User: A phenylalanine beside a leucine, at the end of a short helix, marks a site on my target, a CdiI immunity protein domain-containing protein from Burkholderiaceae.

Target sequence: MNSSERYPEMDRMFGIYFGQDFDLFGETVPEIVACYKKGSPYRYQELIQEMNSFRGEHPDDLDSAFEKDYGRDFDPKLWGYTTASFFDELKRLLSE

Starting minibinder: MTREEIREIIKEEFKELLTEAFAIIDYIAKEMGGKVSNKTYDEALRPTKSSFRKQLDKALEKV

The two are predicted to dock like this:
Amino acid sequence: MNSSERYPEMDRMFGIYFGQDFDLFGETVPEIVACYKKGSPYRYQELIQEMNSFRGEHPDDLDSAFEKDYGRDFDPKLWGYTTASFFDELKRLLSE
Amino acid sequence: MTREEIREIIKEEFKELLTEAFAIIDYIAKEMGGKVSNKTYDEALRPTKSSFRKQLDKALEKV
Repeated sequence: MNSSERYPEMDRMFGIYFGQDFDLFGETVPEIVACYKKGSPYRYQELIQEMNSFRGEHPDDLDSAFEKDYGRDFDPKLWGYTTASFFDELKRLLSE
Repeated sequence: MTREEIREIIKEEFKELLTEAFAIIDYIAKEMGGKVSNKTYDEALRPTKSSFRKQLDKALEKV
């Protein structure tokens, strides 16, 4: 089972909302996340669970594992974040 | 109306359309047990992106 089958909400967030067309959804992280939440009103909590599970599976290699699976579409460092701090910021924004 | 104002209006309309379409897909996915492939979202997004570019180009001919 590949990452898009195990982590569909992560794949959607990082591949679509923060992908090459991210500017359709906003110019800032909070704006883009707000669009994700409005477009995923029933499943956005699953993204939180997926990020927690992904992080738990990669306690010592989070950055490299994330880059391997999602780095083609999205690099948190270009937005001013580590992978961990980006997950924390997303969880904060989704809980508002 | 300036080119930047027109671009922003058209972007906002497409953002709202995409959000509504994705919310409908999200509801269907919830009813089906939470599995819908990203291909379904990509297929919804692809015609919207093409339509956005065409509408933006057409609107900017008037500026």

Advisor: Every structure and binding effect I describe is computed rather than measured. Each round compares a binder substitution with the incumbent, the best design so far.

User: Verdict on N38E, in the binder's second helix?

Advisor: The starting design has no reliable pose, so N38's contacts are unknown. The prediction is neutral. The variant cannot be placed reliably either, and N38 stays.

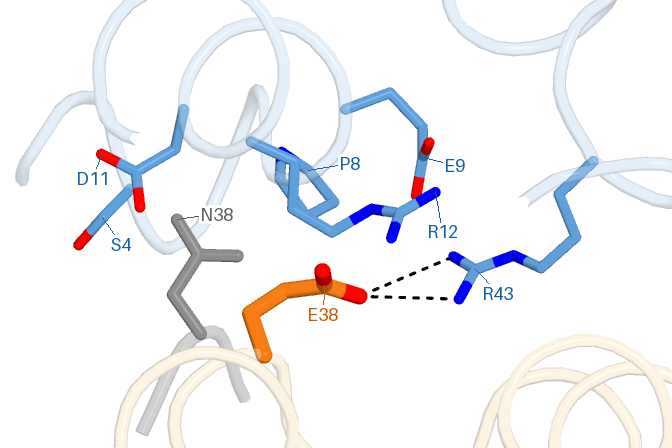
Binder N38E, with the old side chain gray, the new one orange, and target residues including P8 and R12 blue. Only one of the repeated predictions is pictured each time, with dashes for its possible hydrogen bonds; the text counts only contacts that most of the models share.

User: Does the K15E variant, changed in the first helix, bind less well than the incumbent?

Advisor: K15's partners are likewise unknown. Yes, it is predicted to bind less well. The charge reversal may be responsible, but there is no dependable pose to show why.

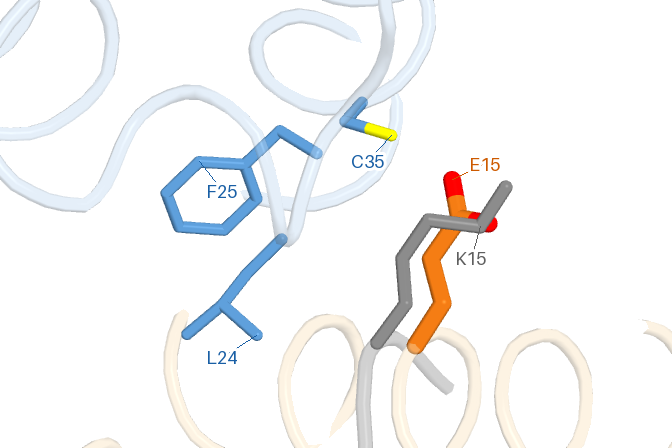
Binder K15E with target L24, F25 and C35.

User: What happens to affinity when K15R is introduced instead?

Advisor: Against that same unplaced lysine, predicted affinity rises. A credible pose emerges, with R15 hydrogen-bonding to the backbone of target D23 and L24 and lying against L24, F25 and C35. Arginine's broad guanidinium group offers several hydrogen-bond donors, which probably suit the carbonyls at this helix end. K15R is carried forward.

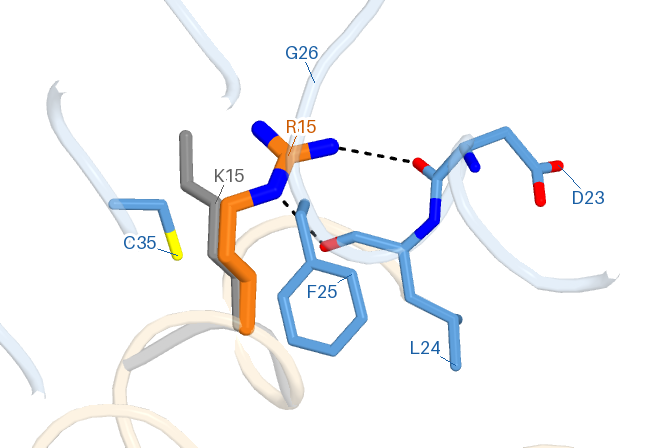
Binder K15R with target D23, L24, F25 and C35.

User: Verdict on A23K, in the first helix?

Advisor: Binder A23 touches target G39 and P41, with a backbone-to-backbone hydrogen bond to G39. The computed effect is neutral. Lysine retains only the P41 contact, at no apparent cost, and the incumbent stands.

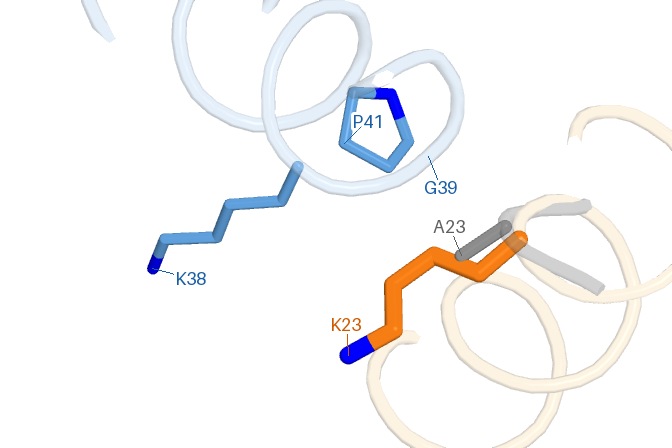
Binder A23K with target K38, G39 and P41.

User: Does the R46L variant bind less well than the incumbent?

Advisor: Binder R46, in the second helix, has no consistent partner on the target. No, the variant is predicted to bind just as well. Leucine finds no partner either, which probably explains the indifference. R46 stays.

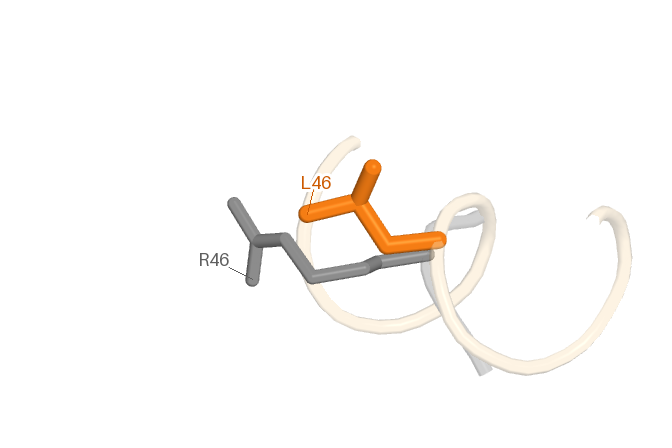
Binder R46L, with no target residue near enough to draw.

User: What happens to affinity with T19V?

Advisor: Binder T19, in the first helix, rests against target K38. Predicted affinity rises sharply. Valine touches target C35 as well as K38, and the pose shifts: binder L18 meets target L24, and binder N38 reaches target P8 and R12, while some contacts with target R43 disappear. Replacing a hydroxyl with a methyl probably suits the cysteine and the lysine's hydrocarbon stem. T19V joins K15R in the incumbent.

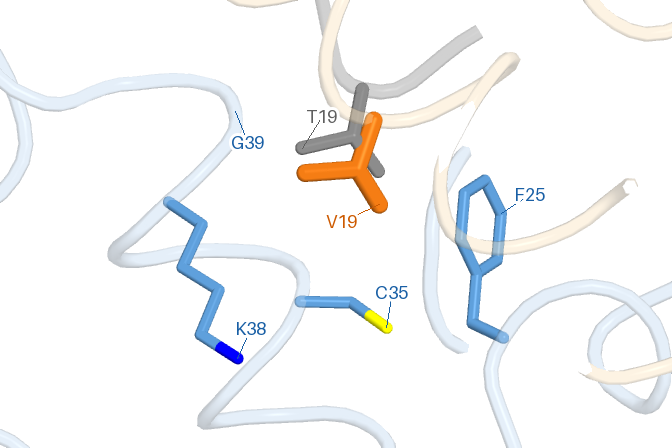
Binder T19V with target F25, C35, K38 and G39.

User: Verdict on A23K in this new background?

Advisor: Binder A23 still sits against target G39 and P41. The prediction is strongly detrimental. Lysine keeps the backbone hydrogen bond and the P41 contact but loses the fit against G39. The pose moves, parting binder N38 from target P8 and R12. The arrangement with valine may leave less room here, so a substitution tolerated earlier becomes costly. A23 stays.

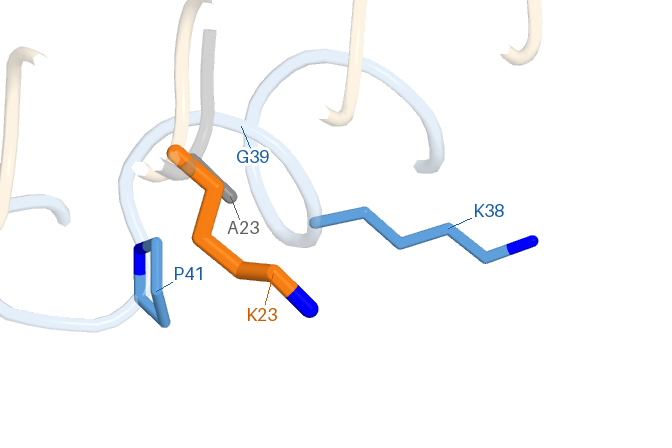
Binder A23K with target K38, G39 and P41.

User: Does R46L weaken binding in the present incumbent?

Advisor: Binder R46 now touches target I16. No, modelled binding is about the same. Leucine keeps that contact, suggesting that either hydrocarbon stem serves and the charge matters little. The substitution is not adopted.

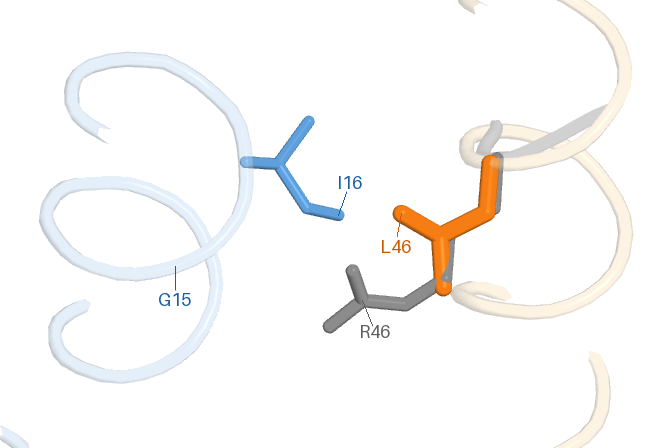
Binder R46L with target G15 and I16.

User: What happens to affinity when R53W enters the second helix?

Advisor: Binder R53 forms salt bridges with target D21 and D23 and leans on D21 and L24. Predicted affinity falls steeply. Tryptophan only grazes L24, the pose shifts, and binder R15 loses its hydrogen bonds to target D23 and F25. Removing the positive charge from this acidic patch is a likely cause, though ring bulk may contribute. R53 stays.

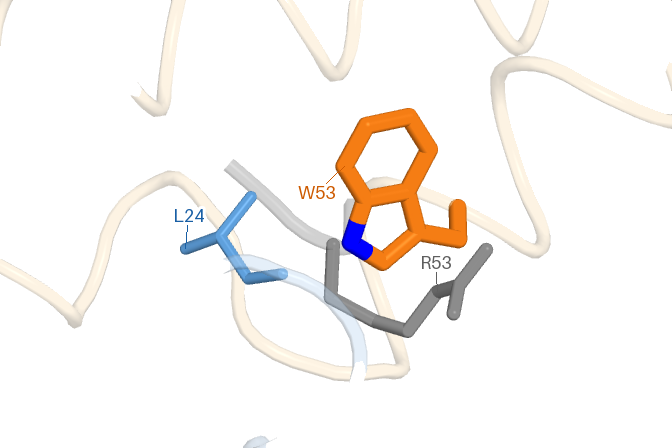
Binder R53W with target L24, the old binder laid onto the new pose.

User: Verdict on K49L, also in the second helix?

Advisor: Binder K49 hydrogen-bonds to the backbone of target I16 and Q20 and contacts F25. Neutral, by prediction. Leucine gives up those bonds but fits against target D21 and F25, while binder L56 gains target L24. Nonpolar contact may offset the loss. The incumbent keeps K49.

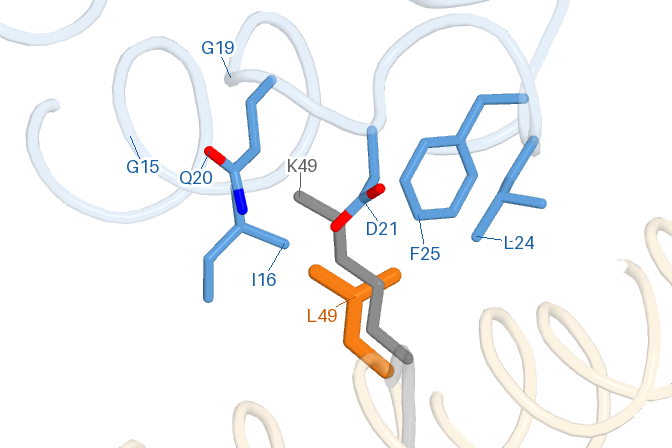
Binder K49L with target I16, Q20, D21 and F25.

User: Does the K49A variant bind less well than the incumbent?

Advisor: This replaces the same lysine, with its backbone bonds and its contact with target F25. Yes, it is predicted to bind far less well. Alanine scarcely reaches target D21 and L24, and binder L45 loses target R12. Since leucine is tolerated, the position seems to need a sizeable side chain more than a charge. K49 stays.

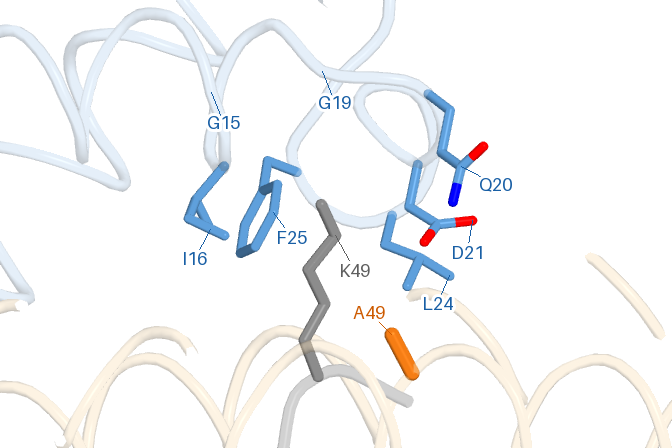
Binder K49A with target D21, L24 and F25.

User: What happens to affinity with the reversion R15K?

Advisor: Binder R15 now hydrogen-bonds to the backbone of target D23, L24 and F25, and lies along L24, F25 and C35. Computed affinity drops sharply. Lysine preserves the packing but none of those bonds, and the pose changes. With the charge unaltered, arginine's bonding geometry looks like the important feature. R15 is retained.

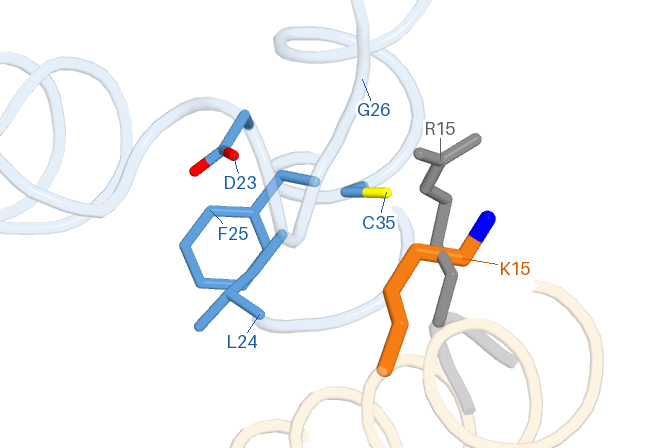
Binder R15K with target D23, L24, F25 and C35.

User: Verdict on L18F, in the first helix?

Advisor: Binder L18 nestles against target L24 and F25. Strongly detrimental, in the prediction. Phenylalanine keeps only F25, and binder R15 loses its bond to target D23 and its packing with L24. The rigid ring probably fits poorly and disturbs the nearby arginine. L18 stays.

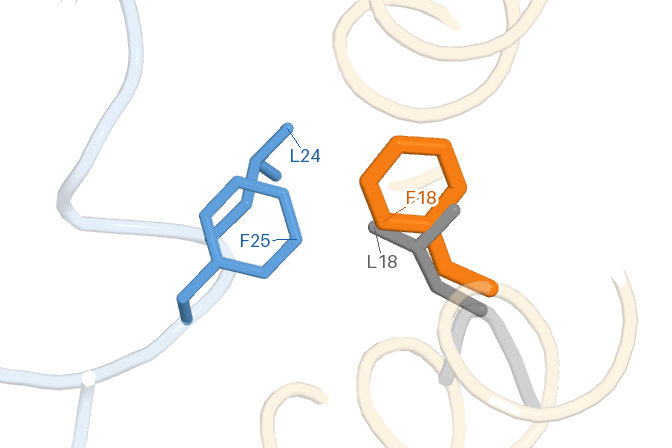
Binder L18F with target L24 and F25.

User: Does the Y27W variant bind less well than the incumbent?

Advisor: Binder Y27, late in the first helix, rests on target Y42. No, it is expected to bind just as well. Tryptophan makes the same contact, so either aromatic ring appears adequate. The incumbent is unchanged.

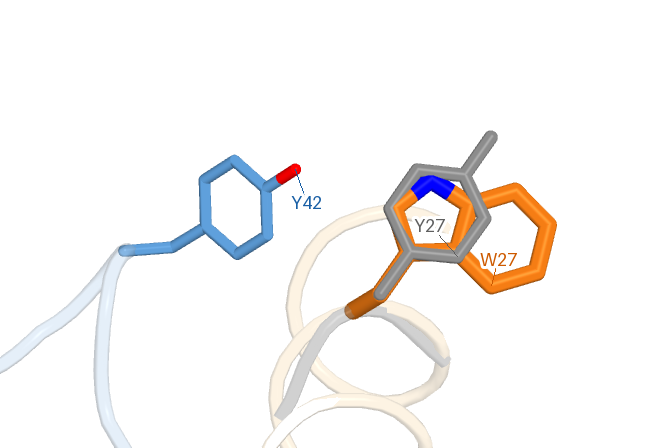
Binder Y27W with target Y42.

User: What happens to affinity when R15L is introduced?

Advisor: Binder R15 still bonds to the target backbone from D23 to F25 and touches L24, F25 and C35. Predicted affinity falls a long way. Leucine retains only the F25 and C35 contacts, and new salt bridges elsewhere do not compensate. As with lysine, packing without the backbone bonds seems insufficient. R15 stays.

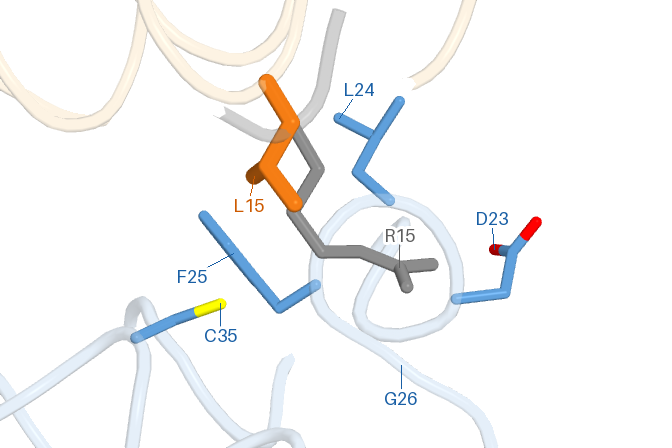
Binder R15L with target D23, L24, F25 and C35.

User: Verdict on D26Q, in the first helix?

Advisor: Binder D26 lies against the target loop from S40 to R43 and hydrogen-bonds to the backbone of Y42. The predicted effect is strongly detrimental. The variant has no trustworthy pose, so its contacts cannot explain the result. A short, charged acceptor may suit this loop better than a longer, neutral amide. D26 stays.

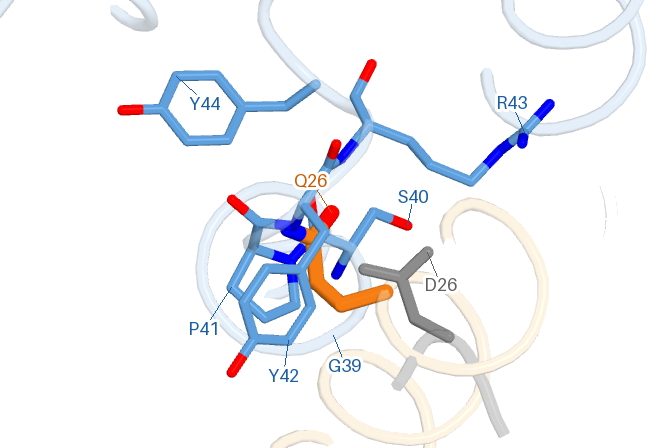
Binder D26Q with target S40, P41, Y42 and R43, the variant laid onto the earlier design's pose.

User: Does the R53Y variant bind less well than the incumbent?

Advisor: Binder R53 pairs with target D21 and D23 and touches L24. Yes, predicted binding is far weaker. Tyrosine keeps the L24 contact but forms neither salt bridge, and binder R15 loses its bond to target F25. Together with tryptophan, this suggests that aromatic packing cannot replace the charge pairing. R53 stays.

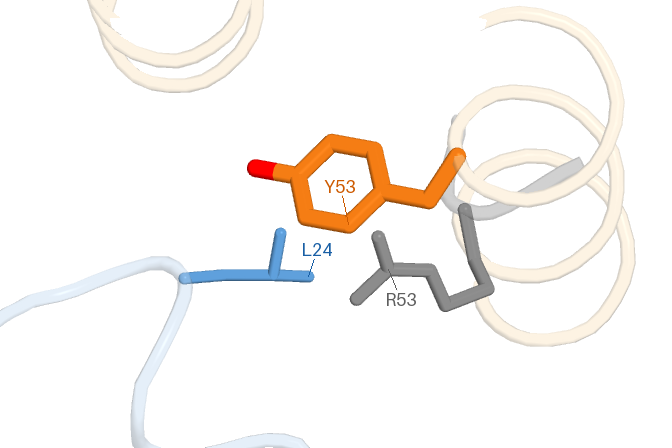
Binder R53Y with target L24, the old binder laid onto the new pose.

User: Which design is best overall?

Advisor: The incumbent carrying K15R and T19V, which has a confidently modelled interface and is predicted to bind far better than the start.

Its sequence: MTREEIREIIKEEFRELLVEAFAIIDYIAKEMGGKVSNKTYDEALRPTKSSFRKQLDKALEKV

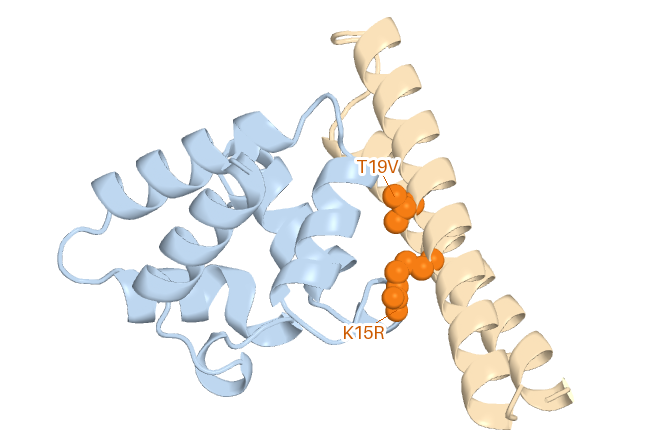
The whole final complex, with the target pale blue, the binder pale orange, and binder R15 and V19 as orange spheres.

User: What does this target want from a binder?

Advisor: The predictions favor nonpolar contact around target L24, F25 and C35, bordered by well-placed polar groups. On the binder's first helix, that means arginine at 15 to bond with the target backbone, leucine at 18 and valine at 19. A small alanine at 23 and aspartate at 26 suit the target stretch from G39 to R43. On the second helix, they favor a long side chain at 49, either lysine or leucine, and arginine at 53 facing target D21 and D23. There is some freedom at binder 27, which accepts tyrosine or tryptophan, and at 46, which accepts arginine or leucine.

In the binder, the predictions argue against lysine, leucine or glutamate at 15, phenylalanine at 18, lysine at 23 once V19 is present, glutamine at 26, alanine at 49, and tryptophan or tyrosine at 53.